# A nanobody against a BrnT family toxin

The starting design is a nanobody (VHH) of 113 residues that lies across a strand and the C-terminal helix of its target, a BrnT family toxin from Sphaerochaeta. All structures and outcomes described here come from computation, not experiment.

Target sequence: MYTWDPEKSKKNKKKHGFSFEDIADVFDDPNLLDWADWEHSTLEETRYQCIGRHGIYLVIMIAYTDRNGVIRIISAREASPREKKAYYEYEEKRR

Starting design: QVQLQESGGGLVQAGGSLRLSCAASGNTFSRFTMGWYRQAPGKEREFVAAINRGGIAAYADSVKGRFTISRDNAKNTVYLQMNSLKPEDTAVYYCASGLRAYWGQGTQVTVSS

Backbone model:
Amino acid sequence: MYTWDPEKSKKNKKKHGFSFEDIADVFDDPNLLDWADWEHSTLEETRYQCIGRHGIYLVIMIAYTDRNGVIRIISAREASPREKKAYYEYEEKRR
Amino acid sequence: QVQLQESGGGLVQAGGSLRLSCAASGNTFSRFTMGWYRQAPGKEREFVAAINRGGIAAYADSVKGRFTISRDNAKNTVYLQMNSLKPEDTAVYYCASGLRAYWGQGTQVTVSS
Repeated sequence: MYTWDPEKSKKNKKKHGFSFEDIADVFDDPNLLDWADWEHSTLEETRYQCIGRHGIYLVIMIAYTDRNGVIRIISAREASPREKKAYYEYEEKRR
Repeated sequence: QVQLQESGGGLVQAGGSLRLSCAASGNTFSRFTMGWYRQAPGKEREFVAAINRGGIAAYADSVKGRFTISRDNAKNTVYLQMNSLKPEDTAVYYCASGLRAYWGQGTQVTVSS
């Protein structure tokens, strides 16, 4: 289950070309790579980052939180060149 | 916040086996992509293996078929089973969370002929 601030989703679409609704399917990517985001976590709330595919051509980085299995999307952008390289290397080398 | 501690390194003869462990402290470890990297003296750190939260593993070509990464979510631990070890596998092995976001202190693996 996913939630988000509708106004942040609208801002994301204006800034990056996709809303949170458009890219929520990234979480269904079986090759999803995710980790804790230390720089943005607090004692009360751990933030996470993931990268995964949206469609054939996009690799998206999503910042999110997870509380009791409910994923709250905070922001999303196209993955950086370094993040894309790591994702494609992982995808190529999986067994 | 996750802190990583590697263990299980040591000296082993070629053809032997070792099992490395990486214990994470903190919240749910099972939600993270975890990986192993290694660095030999004078060389750049190189990818060895990674496992995502769904259990899908990826391996460097040089270790495919010899090394197995696995995870035990109940113990917040990821493992690297290293079989058929070669002198070329000699390195400090590092556990990592994410795409190079944080490294443990490393554990030395030395493979003698």

Numbering is sequential along each chain and follows no antibody scheme. In the binder's CDR1, Thr33 pairs backbone to backbone with target Asp34. CDR2 covers the target's loop around Pro30 and its stretch from Tyr90 to Arg95, while CDR3 rests on target Trp35 and Trp38. Each design is made by editing the parent sequence, meaning the best binder so far.

## The helix face and the Trp35 patch

The first design has phenylalanine in place of Ile56 and asparagine in place of Ala58, both in CDR2. Ile56 lies against target Pro30 and Arg94, and Ala58 nestles among target Tyr90, Lys93 and Arg94. The predicted consequence is weakened binding. No reliable placement emerges for the variant; either larger side chain might crowd the helix, but their effects cannot be separated.

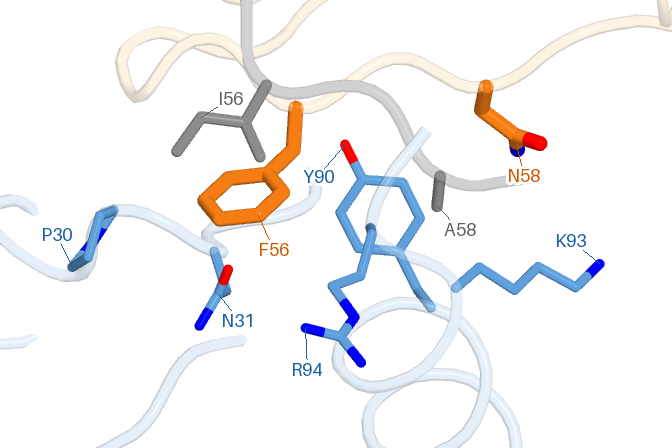
Phenylalanine in place of Ile56 and asparagine in place of Ala58 near target Pro30, Tyr90 and Arg94, with old side chains gray, new ones orange and target residues blue. Here and below, any dashes link polar atoms that lie close in one sampled model; a bond that most other predictions lack is treated as absent in the text.

In CDR3, a design combines methionine in place of Ser97 with histidine in place of Leu99. Ser97 only grazes target Trp35, whereas Leu99 fits against target Trp35, Ile51, Glu83 and Ala86. The bottom line is poorer computed binding. The variant's position is uncertain. A polar ring may suit this largely hydrophobic patch less than leucine does, though methionine could also be responsible.

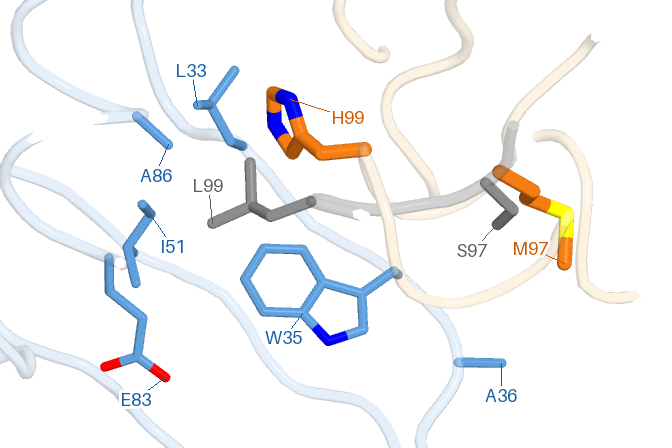
Methionine in place of Ser97 and histidine in place of Leu99, overlaid on the parent's pose near target Trp35, Ile51 and Ala86.

Tyrosine in place of Phe32 comes together with asparagine in place of Ala58. Phe32, in CDR1, touches target Trp35, Ala36 and Tyr48, while Ala58 faces the helix. Against the parent sequence, this variant loses on predicted affinity. There is no dependable model of its contacts, and the added hydroxyl cannot be judged apart from the asparagine.

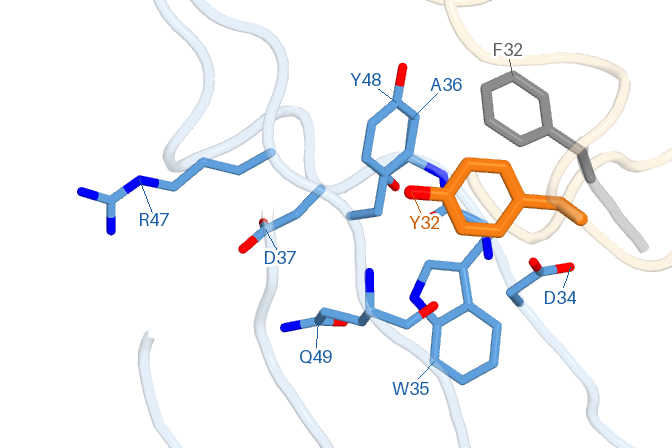
Tyrosine in place of Phe32, overlaid on the parent's pose near target Trp35, Ala36 and Tyr48.

Glutamine in place of Ala58 stands alone, replacing the methyl group that meets target Tyr90, Lys93 and Arg94. The modelled consequence is weakened binding. The complex cannot be placed with confidence, but a plausible reading is that the helix leaves too little room for a longer side chain.

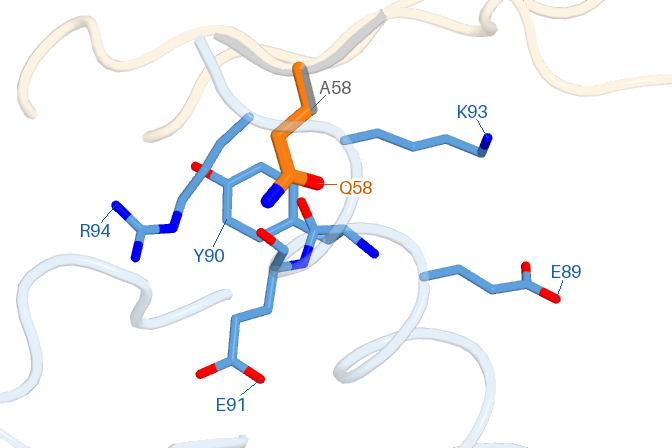
Glutamine in place of Ala58, overlaid on the parent's pose near target Tyr90, Lys93 and Arg94.

## The strand edge and the surroundings of Tyr90

The next design has arginine in place of Thr33. This CDR1 threonine rests on target Leu33 and hydrogen-bonds with both the backbone and the side chain of target Asp34. The bottom line is poorer predicted binding, with no well-defined pose. Although arginine complements aspartate in charge, a compact, strand-favoring threonine probably serves this close pairing better.

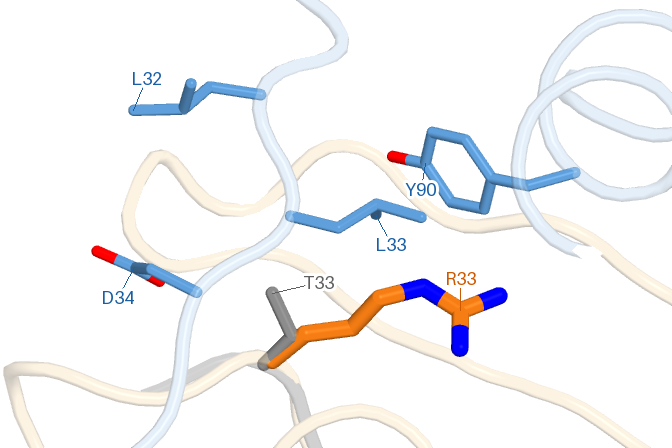
Arginine in place of Thr33, overlaid on the parent's pose near target Leu33, Asp34 and Tyr90.

In CDR2, isoleucine in place of Ala50 accompanies asparagine in place of Gly54. Ala50 touches target Tyr90, and Gly54 has no lasting contact. Against the parent sequence, the variant wins on predicted affinity, and both edits are carried forward. Ile50 presents a larger hydrophobic surface to Tyr90, and Asn54 hydrogen-bonds to the backbone of target Pro30; either or both may explain the gain. The backbone of target Lys93 also changes partners, from binder Tyr59 to binder Lys64.

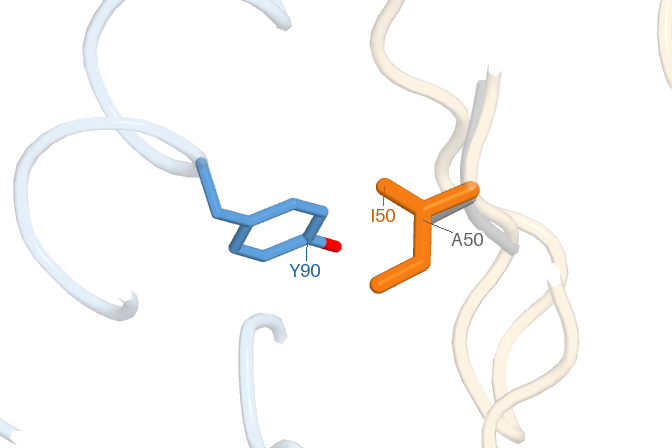
Isoleucine in place of Ala50, beside target Tyr90.

Aspartate in place of Ala58 puts a negative charge where alanine touches target Tyr90, Lys93 and Arg94. The predicted consequence is greatly weakened binding. No trustworthy pose results. The nearby positive charges apparently cannot repay the cost of forcing a larger, water-seeking group into a tight space.

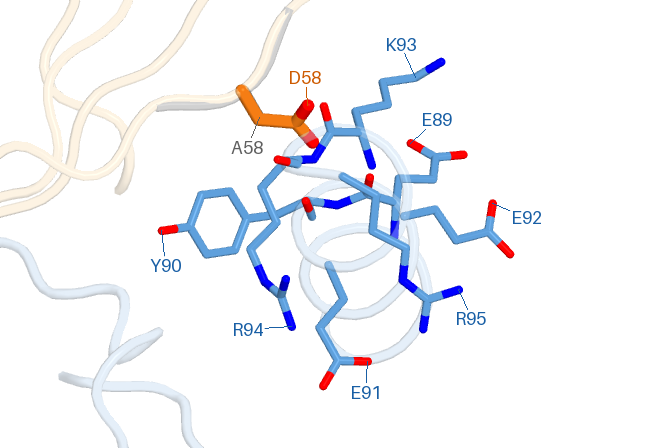
Aspartate in place of Ala58, overlaid on the parent's pose near target Tyr90, Lys93 and Arg94.

## The rim at Asp66 and Trp38

Proline in place of Arg31 alters a CDR1 residue that forms a salt bridge with target Asp66. The bottom line is that computed binding is essentially unaffected, and the edit is not kept. Pro31 merely brushes target Asp34, while binder Arg53 settles against Asp34 and gives up a hydrogen bond to target Tyr64. The Asp66 bridge seems to contribute little on balance.

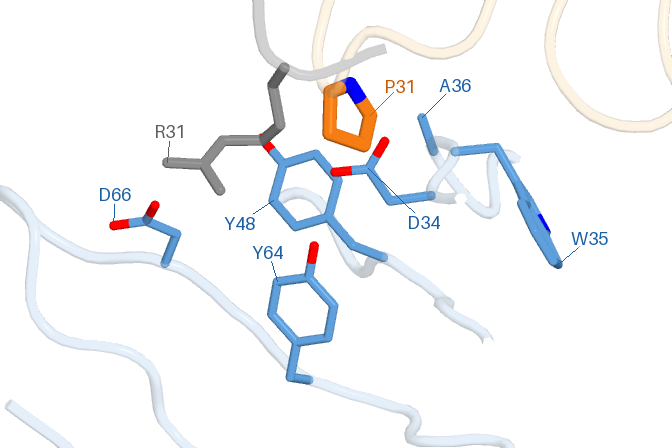
Proline in place of Arg31, near target Asp34, Tyr64 and Asp66.

Tryptophan in place of Tyr102 enlarges a CDR3 residue that has no persistent contact in the current parent sequence. The variant ties on predicted affinity, so tyrosine stays. The indole lies against target Ala36 and Trp38, but binder Asn27 loses touch with Trp38, and binder Phe47 and Lys64 with target Lys93. Gains and losses may cancel.

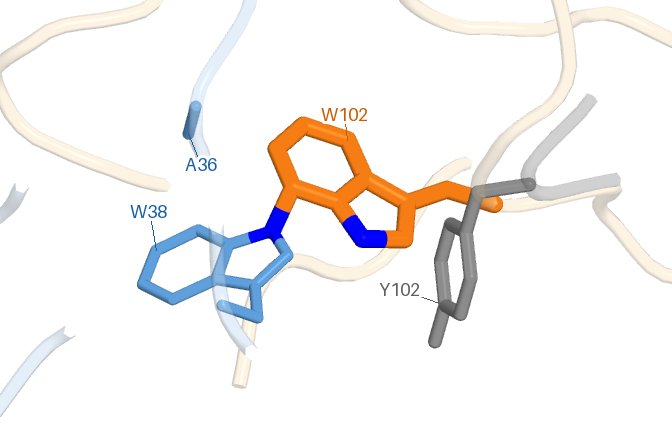
Tryptophan in place of Tyr102, beside target Ala36 and Trp38.

## CDR2 and the target's C-terminus

Asparagine in place of Ile56 makes a polar residue of one that leans on target Pro30 and Arg94 and bonds through its backbone to target Tyr90. The modelled consequence is weakened binding. Asn56 keeps the backbone bond and adds hydrogen bonds to Arg94 and the Pro30 backbone, while binder Asn27 and Lys64 lose contacts. The new bonds must compete with water and are probably worth less than isoleucine's hydrophobic cover.

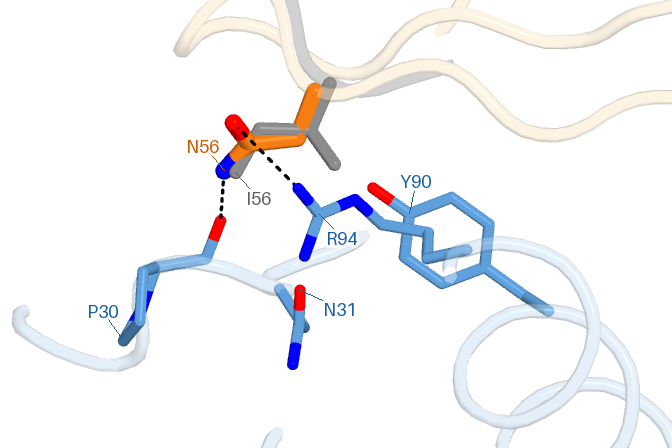
Asparagine in place of Ile56, near target Pro30, Tyr90 and Arg94.

Next door, aspartate in place of Ala57 changes a residue that only skims target Arg94. The bottom line is improved predicted binding, and the edit joins the parent sequence. Asp57 forms a salt bridge with target Arg95 and pairs with its backbone, while binder Tyr59 regains its backbone bond to target Lys93 and rests on Arg95. Matching the charge likely helps to hold the target's tail alongside CDR2.

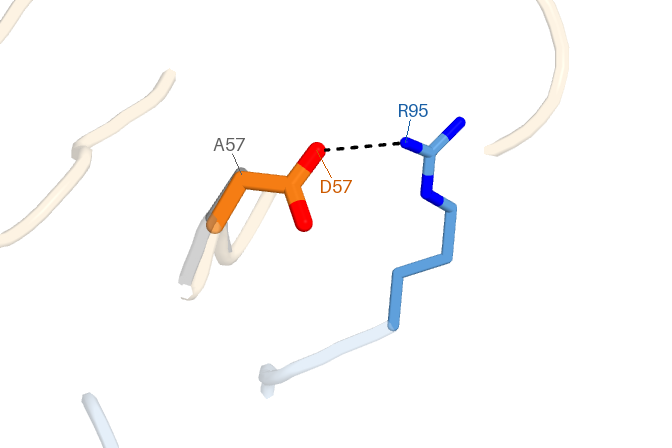
Aspartate in place of Ala57, beside target Arg95.

Leucine in place of Ala58 is paired with alanine in place of Gly98. Ala58 still sits among target Tyr90, Lys93 and Arg94, and Gly98, in CDR3, lightly touches target Trp35. Against the parent sequence, the variant loses heavily on predicted affinity and has no settled pose. Crowding at position 58 would fit the earlier results, although the loss of glycine's flexibility may also matter.

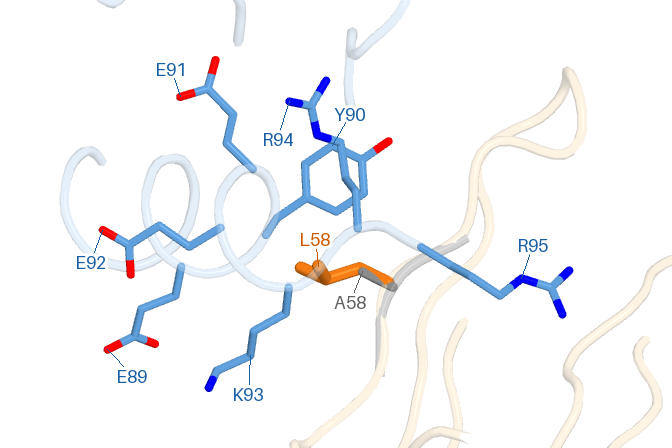
Leucine in place of Ala58, overlaid on the parent's pose near target Tyr90, Lys93 and Arg94.

## The outer edge of CDR1 and the helix contacts

Another design has lysine in place of Asn27 and proline in place of Ile50. Asn27, in CDR1, has no stable partner in this parent sequence, while Ile50 touches target Tyr90. The computed consequence is weakened binding. Lys27 finds no partner either, and Pro50 still meets Tyr90, but binder Thr33 loses a hydrogen bond to target Asp34 and binder Ala58 parts from target Arg94. Proline may distort the strand leading into CDR2, though its effect is not isolated.

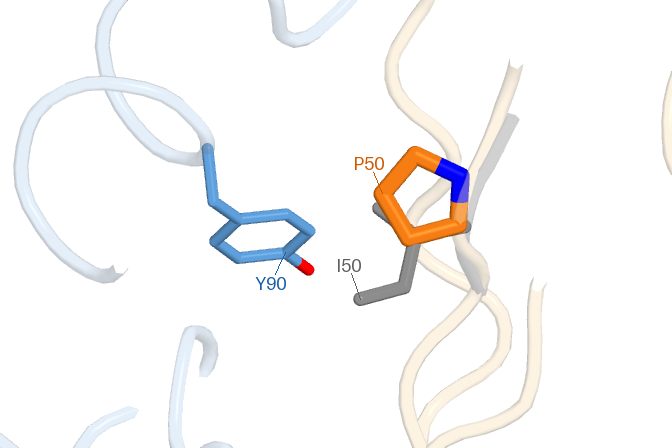
Proline in place of Ile50, beside target Tyr90.

Serine in place of Asn27 shortens the same unengaged side chain. The bottom line is no appreciable change in predicted binding, and the parent sequence stands. Ser27 does touch target Trp38, but so small a contact at the periphery presumably adds little.

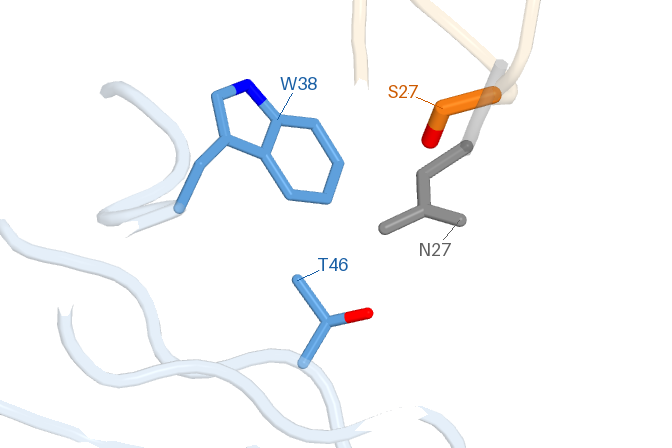
Serine in place of Asn27, near target Trp38 and Thr46.

Isoleucine in place of both Asn27 and Ala58 alters that free CDR1 position along with the contact to target Tyr90, Lys93 and Arg94. Against the parent sequence, the variant loses by a wide margin on modelled affinity. Its contacts cannot be assigned reliably. Branched bulk at position 58 is the likelier cause, given the other designs, but Ile27 cannot be ruled out.

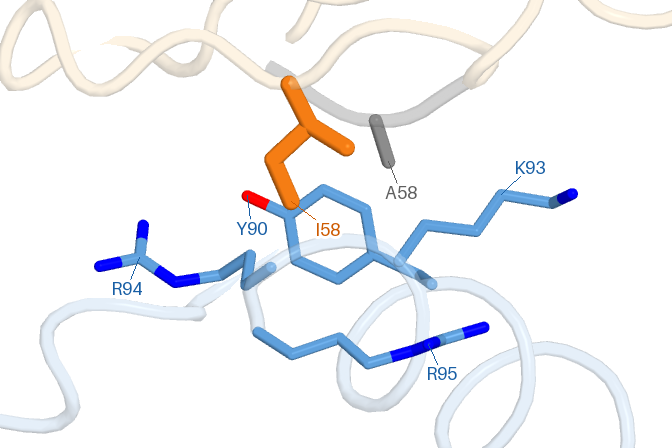
Isoleucine in place of Ala58, near target Tyr90, Lys93, Arg94 and Arg95.

## The target's stretch from Asp34 to Trp38

Arginine in place of Phe32 comes with glutamate in place of Ser97. Phe32 lies on target Trp35, Ala36 and Tyr48, while Ser97 now makes no consistent contact. The predicted consequence is strengthened binding, and both edits are kept. Arg32 has only glancing contact with target Asp34, Ala36 and Trp38, whereas Glu97 lies along Trp35 and hydrogen-bonds to the Ala36 backbone. That bond may outweigh the lost aromatic packing, and the opposite charges may stabilize each other, but neither edit can be credited alone.

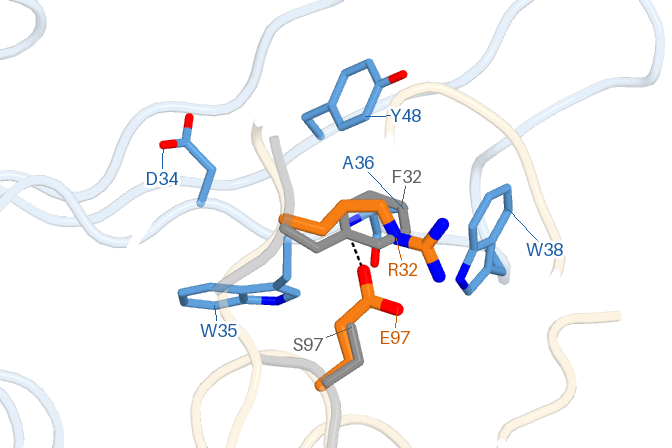
Arginine in place of Phe32 and glutamate in place of Ser97, near target Trp35, Ala36, Trp38 and Tyr48.

Asparagine in place of Arg53 is combined with tryptophan in place of Glu97. Arg53, in CDR2, forms a salt bridge with target Asp34, and Glu97 engages target Trp35 and Ala36. The bottom line is far poorer computed binding. Asn53 scarcely reaches Asp34, and Trp97 rests on target Ala36 and Trp38 without the backbone hydrogen bond. The new packing probably cannot make up for the lost polar contacts, though each edit's share is unknown.

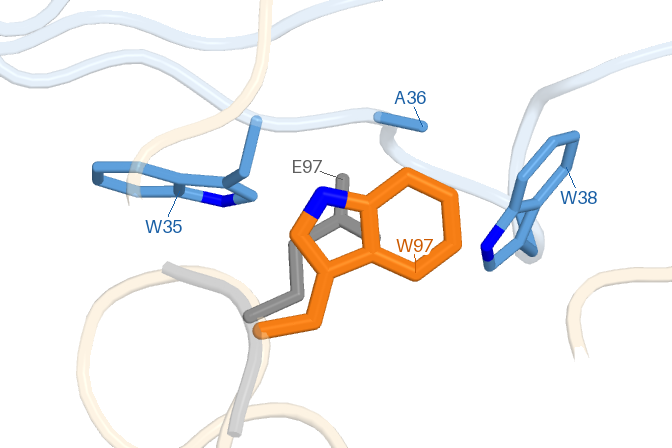
Tryptophan in place of Glu97, near target Trp35, Ala36 and Trp38.

Serine in place of Asn52 and leucine in place of Arg53 change adjacent CDR2 residues. Asn52 hydrogen-bonds to target Tyr90 and to the backbone of target Pro30 and Leu32, while Arg53 pairs with target Asp34. Against the parent sequence, the variant loses badly on predicted affinity, and no convincing pose is found. Serine may be too short to span asparagine's partners, and leucine cannot form the salt bridge.

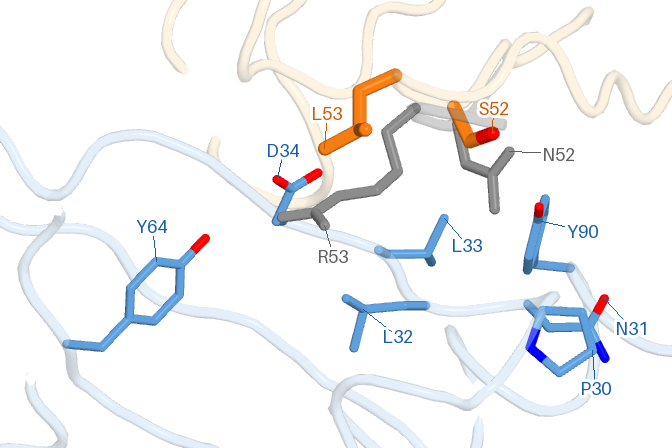
Serine in place of Asn52 and leucine in place of Arg53, near target Pro30, Leu32, Asp34 and Tyr90.

Tryptophan in place of Tyr102 returns, now in a parent sequence whose tyrosine touches target Trp38 and hydrogen-bonds to its backbone. The predicted consequence is preserved binding, and the edit is not adopted. Trp102 keeps the contact with Trp38 and bonds instead to the backbone of target Ala36, apparently an even exchange.

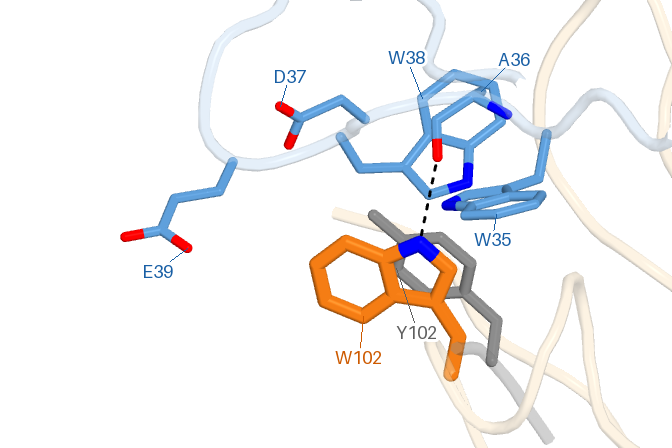
Tryptophan in place of Tyr102, near target Trp35, Ala36 and Trp38.

## The whole interface

The best design has arginine in place of Phe32, isoleucine in place of Ala50, asparagine in place of Gly54, aspartate in place of Ala57 and glutamate in place of Ser97. It is predicted to bind far better than the starting design, and its interface is modelled with confidence.

Final sequence: QVQLQESGGGLVQAGGSLRLSCAASGNTFSRRTMGWYRQAPGKEREFVAIINRNGIDAYADSVKGRFTISRDNAKNTVYLQMNSLKPEDTAVYYCAEGLRAYWGQGTQVTVSS

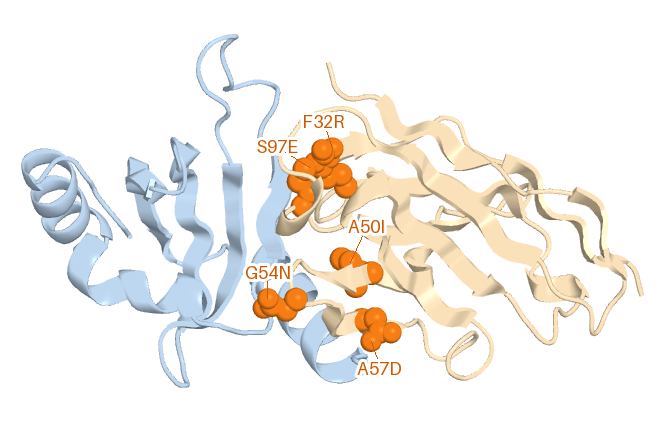
The final complex, with the target pale blue, the binder pale orange and the side chains that differ from the start as orange spheres.

The predictions favor a binder that pairs with the target's backbone both at Asp34 and along the C-terminal tail. At the strand, they favor threonine at binder position 33, supported by Asn52 and by a positive Arg53 opposite target Asp34, although those two were changed only alongside other edits. Around target Tyr90 and Pro30, they favor isoleucine at binder position 56 and the combination of hydrophobic Ile50 with hydrogen-bonding Asn54. Target Arg95 calls for an acidic partner at position 57. Over target Trp35, the preferred arrangement keeps hydrophobic Leu99 and brings in Glu97 together with Arg32.

Binder positions 27, 31 and 102 appear more forgiving, accepting serine, proline and tryptophan respectively without predicted gain or loss. The predictions argue against arginine at 33, asparagine at 56 and, less certainly, proline at 50. Above all, they favor keeping alanine at 58: every design with a larger residue there, whether polar, charged or hydrophobic, is predicted to bind more weakly.